Q: One glutamine on a helix of the target, a bacterial Pleckstrin homology domain-containing protein, touches both chains of this antibody Fv.

The target is: MIDFQNKSFLKMKQDSSFSKKVHELIAQGEEILDSYKSMRDGVVFTTMRIIVINVQGLTGKKVDYTSIPYKRINVYSIETAGTFDMDAELDIFISGIGKLRFEFRGRSDIREISRYISQAII

The starting design is: VH: QVQLVQSGAEVKKPGSSVKVSCKASGGSDNNRGISWVRQAPGQGLEWMGGINPISGIANYAQKFQGRVTITADESTSTAYMELSSLRSEDTAVYYCARVLSFPISAFDIWGQGTMVTVSS VL: DIQMTQSPSTLSASVGDRVTITCRASRDISKWLAWYQQKPGKAPKLLIYLATRLQSGVPSRFSGSGSGTEFTLTISSLQPDDFATYYCQQGYDFIGLTFGGGTKVEIK

What surrounds that glutamine?

A: Target Gln119 shares its helix with Glu112, Arg115 and Tyr116. Nearby lie Leu33, Thr47 and the acidic Glu31 and Asp34. Numbering is sequential along each chain, not by an antibody scheme. All structures and binding effects here are model predictions, so experiments might show otherwise.

Q: The starting design is our template until something beats it. Light-chain Arg53 forms a salt bridge with target Glu31 and hydrogen-bonds to the Ile32 backbone. Does R53N strengthen, weaken or preserve binding?

A: It weakens it, by this estimate. No reliable pose emerges, but a short, neutral asparagine probably cannot replace arginine's reach and charge.

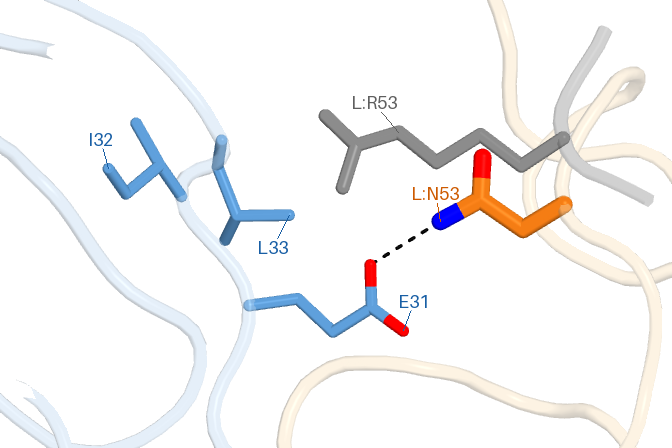
Light-chain R53N, with the old side chain gray, the new one orange, and target Glu31, Ile32 and Leu33 blue. These views use one predicted model apiece and draw its polar contacts as dashes; only those that persist from model to model count as bonds in the text.

Q: Heavy-chain Asn52 hydrogen-bonds to the backbone of target Gln119. With only N52H changed, how would affinity compare?

A: Predicted affinity is comparable, so the template stays. Histidine only grazes Gln119, and heavy-chain Ser55 and light-chain Gly91 lose hydrogen bonds. New packing of heavy-chain Ile104 against target Leu33 may compensate.

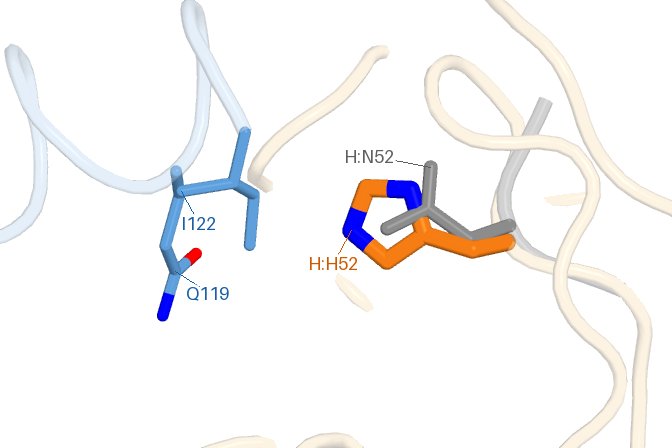
Heavy-chain N52H near target Gln119 and Ile122, with the old binder laid onto the new pose.

Q: Heavy-chain Pro103 rests against target Leu33, Thr47 and Gln119. Light-chain Arg53 pairs with target Glu31, Tyr92 bonds through its backbone to target Arg115, and Phe94 touches target Gln119. What is expected from heavy-chain P103L with light-chain R53L, Y92L and F94E?

A: Probably diminished binding, with no dependable pose. Losing the Arg53 salt bridge is a plausible cause, though this trial cannot separate the substitutions.

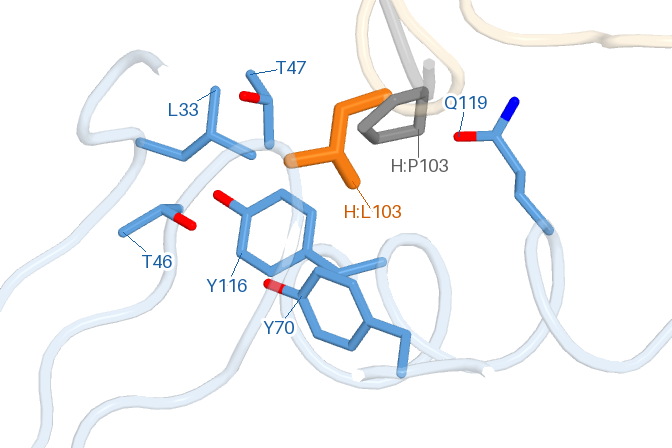
Heavy-chain P103L laid onto the earlier pose, near target Leu33, Thr47, Tyr116 and Gln119.

Q: Heavy-chain Ser105 just brushes target Gln119. Which way does S105N shift affinity?

A: Neither way; predicted affinity holds, and serine stays. Asparagine gains a hydrogen bond to Gln119, perhaps offset by heavy-chain Ile54 losing contact with target Ala120.

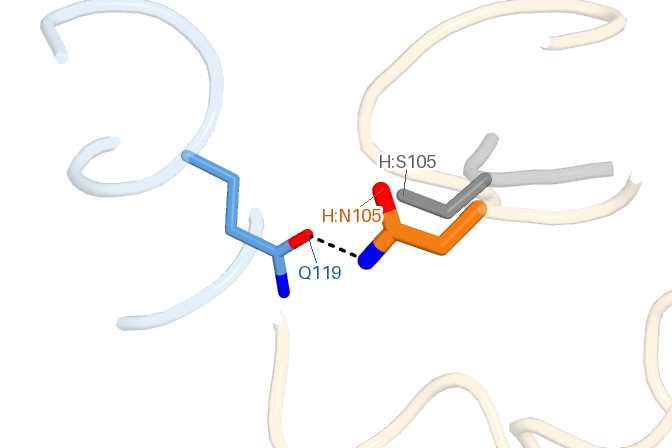
Heavy-chain S105N beside target Gln119.

Q: Light-chain Lys31 pairs with target Asp34 and hydrogen-bonds to Tyr116 and the Leu33 backbone. Does K31M lose or gain affinity?

A: It loses affinity in the prediction, and its placement is uncertain. Methionine has similar length but neither charge nor a hydrogen-bond donor, which this polar patch seems to need.

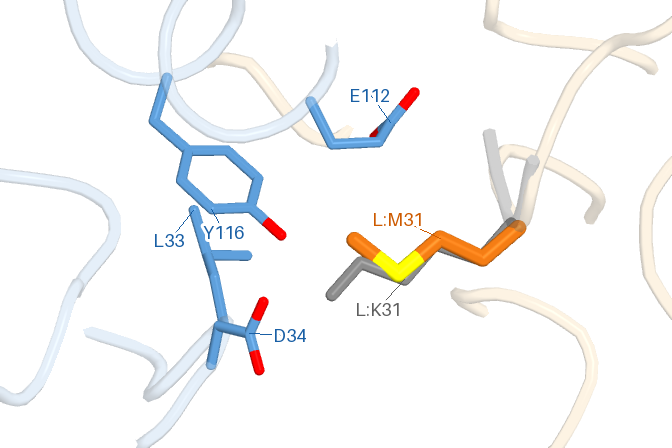
Light-chain K31M with target Leu33, Asp34, Glu112 and Tyr116.

Q: Heavy-chain Ser55 hydrogen-bonds to the backbone of target Ile122. What is your best estimate for S55W?

A: Binding weakens, by this estimate. There is no trustworthy pose to inspect, but tryptophan may be too bulky where a small hydroxyl approaches the target backbone.

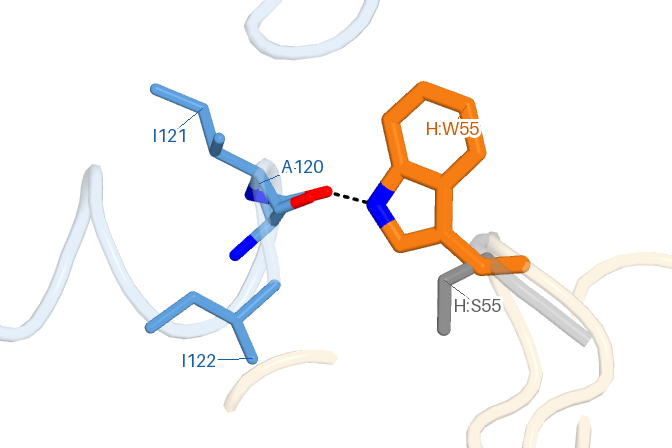
Heavy-chain S55W with target Ala120, Ile121 and Ile122.

Q: Heavy-chain Asn31 skims target Met48, heavy-chain Pro103 and Ile104 lean on target Thr47, and light-chain Phe94 meets target Gln119. Imagine heavy-chain N31V, P103S and I104F with light-chain F94S. How would affinity compare?

A: It is predicted to be lower than the template's, with no settled pose. The serines remove nonpolar surface and phenylalanine might crowd Thr47, but no single substitution can be blamed.

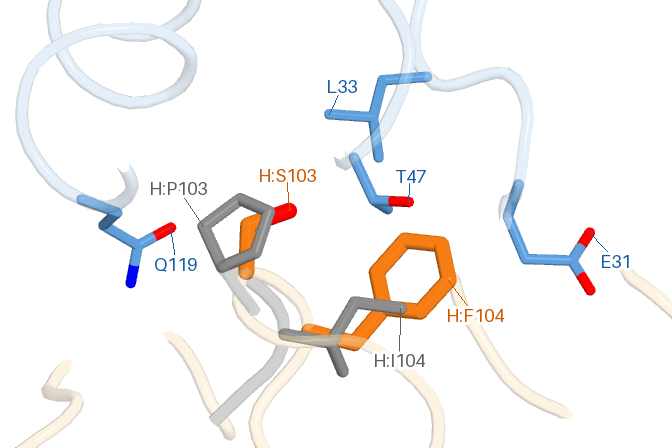
Heavy-chain P103S and I104F with target Glu31, Leu33, Thr47 and Gln119.

Q: Light-chain Tyr92 holds target Arg115 through a backbone hydrogen bond. What is the expected outcome of Y92V?

A: Binding is expected to diminish, and the complex cannot be placed reliably. The contacts don't explain this, since valine has the same backbone atoms. Its branching, or the missing ring, may alter the loop's shape.

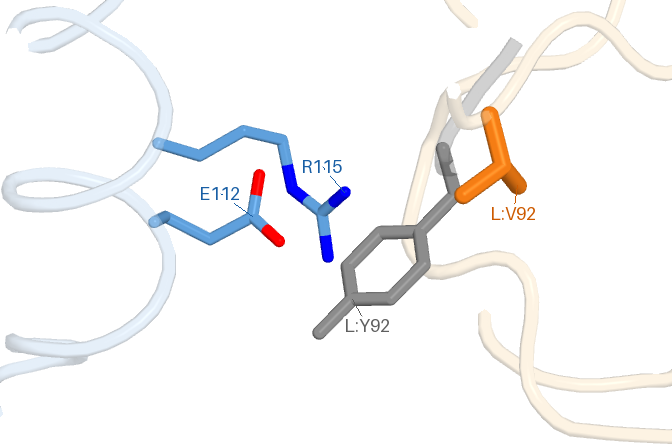
Light-chain Y92V with target Glu112 and Arg115.

Q: Heavy-chain Pro103 touches target Leu33, Thr47 and Gln119, and its backbone bonds to that glutamine. Which way does P103L alone shift affinity?

A: Upward; predicted affinity rises, and this becomes the template. Leucine sits against target Thr47 and Gln119 and also reaches Tyr116, while heavy-chain Ile54 leaves target Ala120. The longer nonpolar side chain probably fills the space better. The earlier combination containing it presumably suffers from its light-chain substitutions.

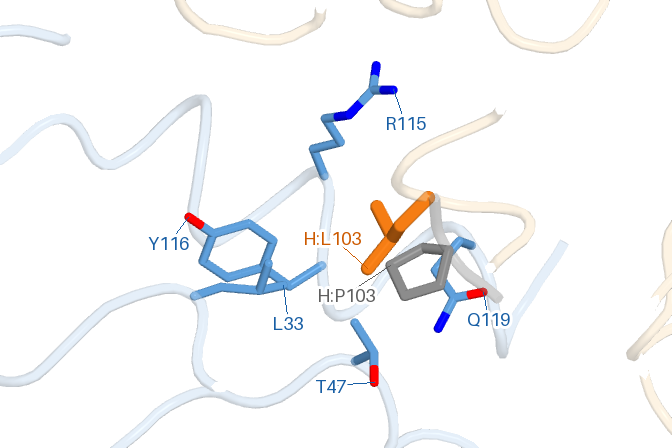
Heavy-chain P103L with target Leu33, Thr47, Arg115, Tyr116 and Gln119.

Q: Light-chain Leu50 grazes target Leu33. Light-chain Gly91 and Tyr92 make backbone bonds to target Arg115, which light-chain Phe94 now only brushes. Do L50Y, G91K, Y92R and F94S together lose or gain affinity?

A: They lose a great deal of predicted affinity, leaving no credible pose. Added positive charges near Arg115 could repel it, though the individual effects are unresolved.

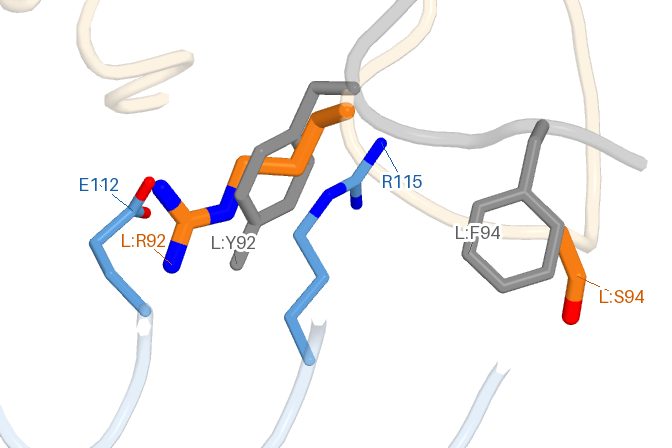
Light-chain Y92R and F94S laid onto the earlier pose, near target Glu112 and Arg115.

Q: Light-chain Ser30 hydrogen-bonds to target Glu112. Does S30R strengthen, weaken or preserve binding?

A: It preserves it, by this estimate, and the template is unchanged. Arginine forms salt bridges with target Asp109 and Glu112 but also lies against target Arg111, so repulsion may cancel the attraction.

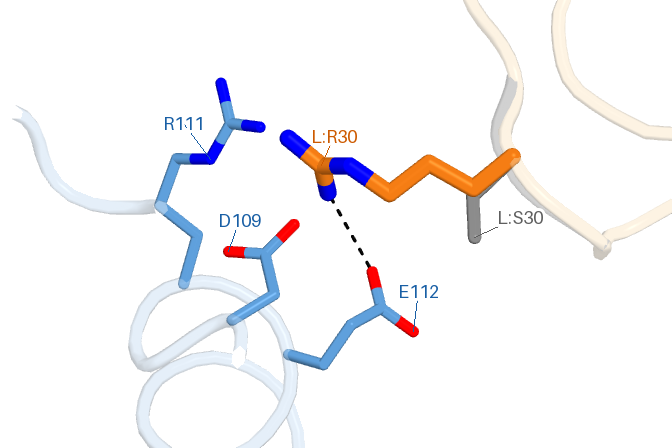
Light-chain S30R with target Asp109, Arg111 and Glu112.

Q: Light-chain Tyr92 still makes its backbone bond to target Arg115. How would a version differing only by Y92F compare?

A: It has higher predicted affinity and becomes the template. The backbone bond persists, and heavy-chain Asn52 gains hydrogen bonds to the backbones of target Gln119 and Ile122, plus packing against Ile122. Taken with the valine result, this suggests the ring is useful and the hydroxyl dispensable, though the local contacts don't explain the gain.

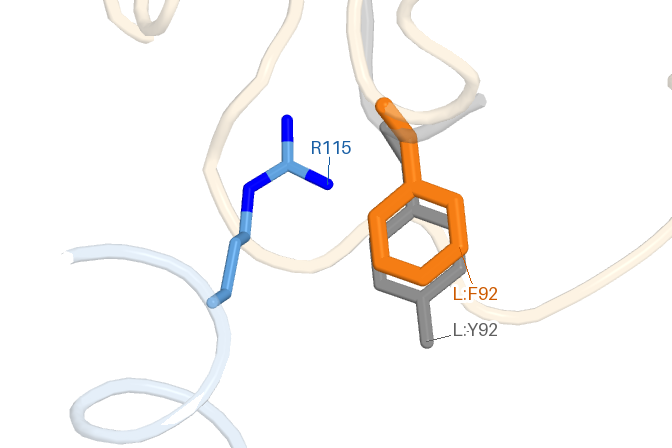
Light-chain Y92F beside target Arg115.

Q: Light-chain Gly91 also bonds to target Arg115 through its backbone. What is expected from G91N?

A: Probably diminished binding. That bond survives, heavy-chain Phe102 gains contact with target Ala120, and light-chain Lys31 regains its bridge to target Asp34. However, heavy-chain Asn52 loses its hold on target Gln119 and Ile122. A side chain here may shift how the antibody sits.

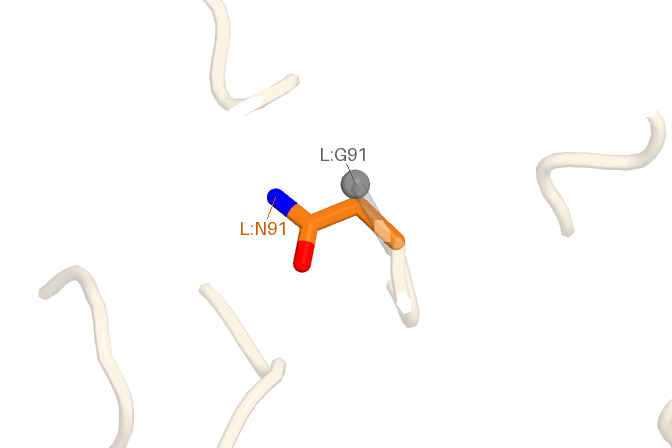
Light-chain G91N, with no target residue close enough to be drawn.

Q: Heavy-chain Leu103 now contacts target Leu33, Arg115, Tyr116 and Gln119. Light-chain Thr52 has no steady partner, while light-chain Arg53 and Phe92 hold target Glu31 and Arg115, respectively. Which way does heavy-chain L103G with light-chain T52D, R53Y and F92L shift affinity?

A: Sharply downward in the prediction, with no reliable pose. Possible contributors include stripping away leucine's packing, removing the ring at light-chain 92, and making a loop more negative near target Glu31.

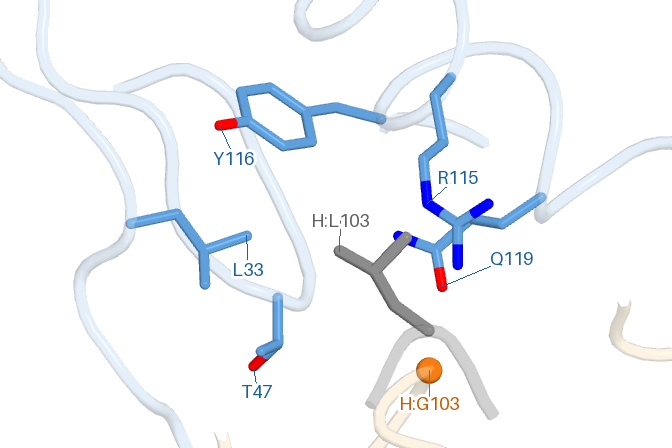
Heavy-chain L103G laid onto the earlier pose, near target Leu33, Thr47, Arg115, Tyr116 and Gln119.

Q: Light-chain Phe94 lies against target Arg115, Gln119 and Ile122 in this template. Does F94Y lose or gain affinity?

A: It loses predicted affinity. Tyrosine keeps only the Gln119 contact, and heavy-chain Asn52 lets go of target Gln119 and Ile122, although heavy-chain Phe102 and Ile104 add packing. The hydroxyl may be hard to accommodate near nonpolar Ile122.

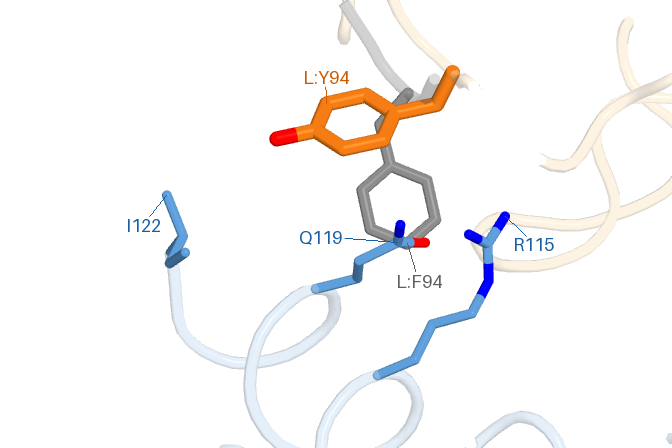
Light-chain F94Y with target Arg115, Gln119 and Ile122.

Q: Light-chain Lys31 only skims target Leu33, Asp34, Glu112 and Tyr116 in the current template. What is your estimate for K31R?

A: Binding strengthens, by this estimate, and the substitution joins the template. Arginine bridges both Asp34 and Glu112 and hydrogen-bonds to Tyr116 and the Leu33 backbone. Heavy-chain Asn31 also settles against target Met48. The broad guanidinium group probably engages more partners at once than lysine's amine can.

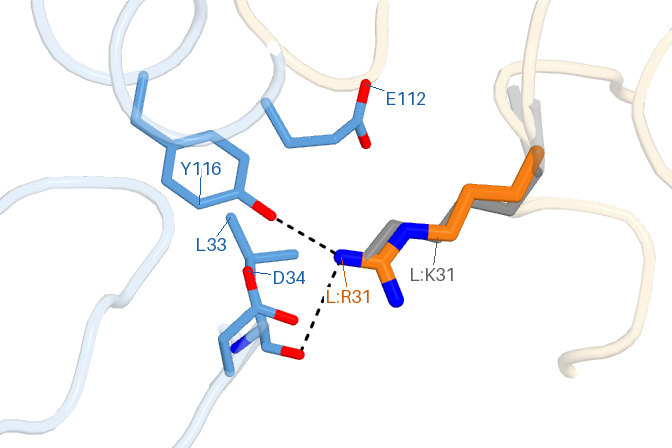
Light-chain K31R with target Leu33, Asp34, Glu112 and Tyr116.

Q: Heavy-chain Val99 has no steady target contact, and heavy-chain Ser101 touches target Thr47. Light-chain Ser30 bonds to target Glu112, and light-chain Phe94 meets target Arg115, Gln119 and Ile122. Imagine heavy-chain V99S and S101A with light-chain S30R and F94L. How would affinity compare?

A: Predicted affinity is higher, so all four are kept. Heavy-chain Ser99 still has no steady contact, but heavy-chain Leu100 and Ala101 meet target Glu31, while Phe102 and Ile104 in the same loop reach target Met48 and Leu33. Light-chain Arg30 pairs with target Glu112 beside Arg111, and light-chain Leu94 touches target Gln119. Heavy-chain Asn52 and Ile54 lose contacts. Closer packing of the heavy-chain CDR3 loop may explain the gain, but no substitution earns individual credit, and S30R alone looks neutral on an earlier template.

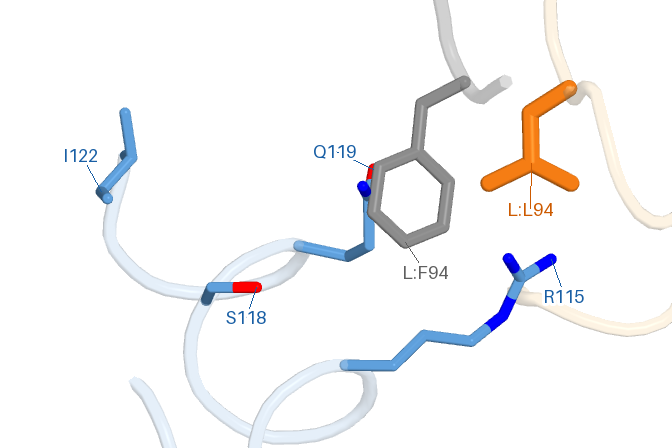
Light-chain F94L with target Arg115, Ser118, Gln119 and Ile122.

Q: Which design comes out best overall?

A: That last one, predicted to bind far better than the start, with a confidently modelled interface. It carries heavy-chain V99S, S101A and P103L, and light-chain S30R, K31R, Y92F and F94L.

Its sequence is: VH: QVQLVQSGAEVKKPGSSVKVSCKASGGSDNNRGISWVRQAPGQGLEWMGGINPISGIANYAQKFQGRVTITADESTSTAYMELSSLRSEDTAVYYCARSLAFLISAFDIWGQGTMVTVSS VL: DIQMTQSPSTLSASVGDRVTITCRASRDIRRWLAWYQQKPGKAPKLLIYLATRLQSGVPSRFSGSGSGTEFTLTISSLQPDDFATYYCQQGFDLIGLTFGGGTKVEIK

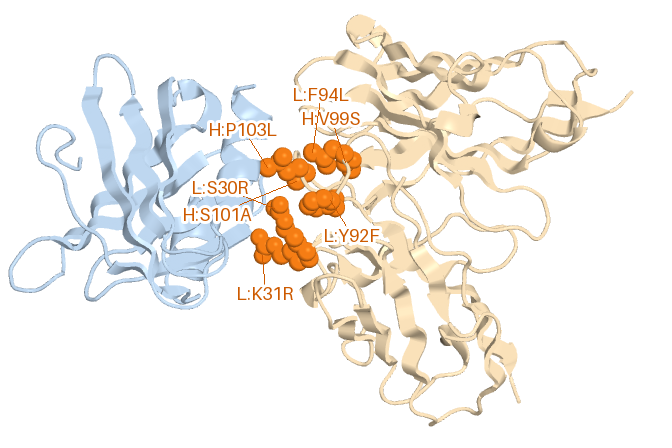
The whole final complex, with the target pale blue, the binder pale orange, and side chains that differ from the start as orange spheres.

Q: So what does this target want from a binder?

A: The predictions favor positive hydrogen-bond donors facing its acids: arginine at light-chain 31 for target Asp34 and Glu112, and at light-chain 53 for target Glu31. They also favor nonpolar packing from the heavy-chain CDR3, especially leucine at 103 against target Thr47, Tyr116 and Gln119. Light-chain Gly91 and Phe92 suit the loop whose backbone holds target Arg115, and phenylalanine or leucine is accommodated at light-chain 94. Light-chain Trp32 and Tyr49 contact the target at both start and finish, though no trial tests them.

The predictions disfavor neutral replacements for the charges at light-chain 31 and 53, asparagine at light-chain 91, valine at 92, tyrosine at 94, and tryptophan at heavy-chain 55. Positive charge beside target Arg115 and very small residues at heavy-chain 103 also look unfavorable, although that evidence comes only from combined substitutions.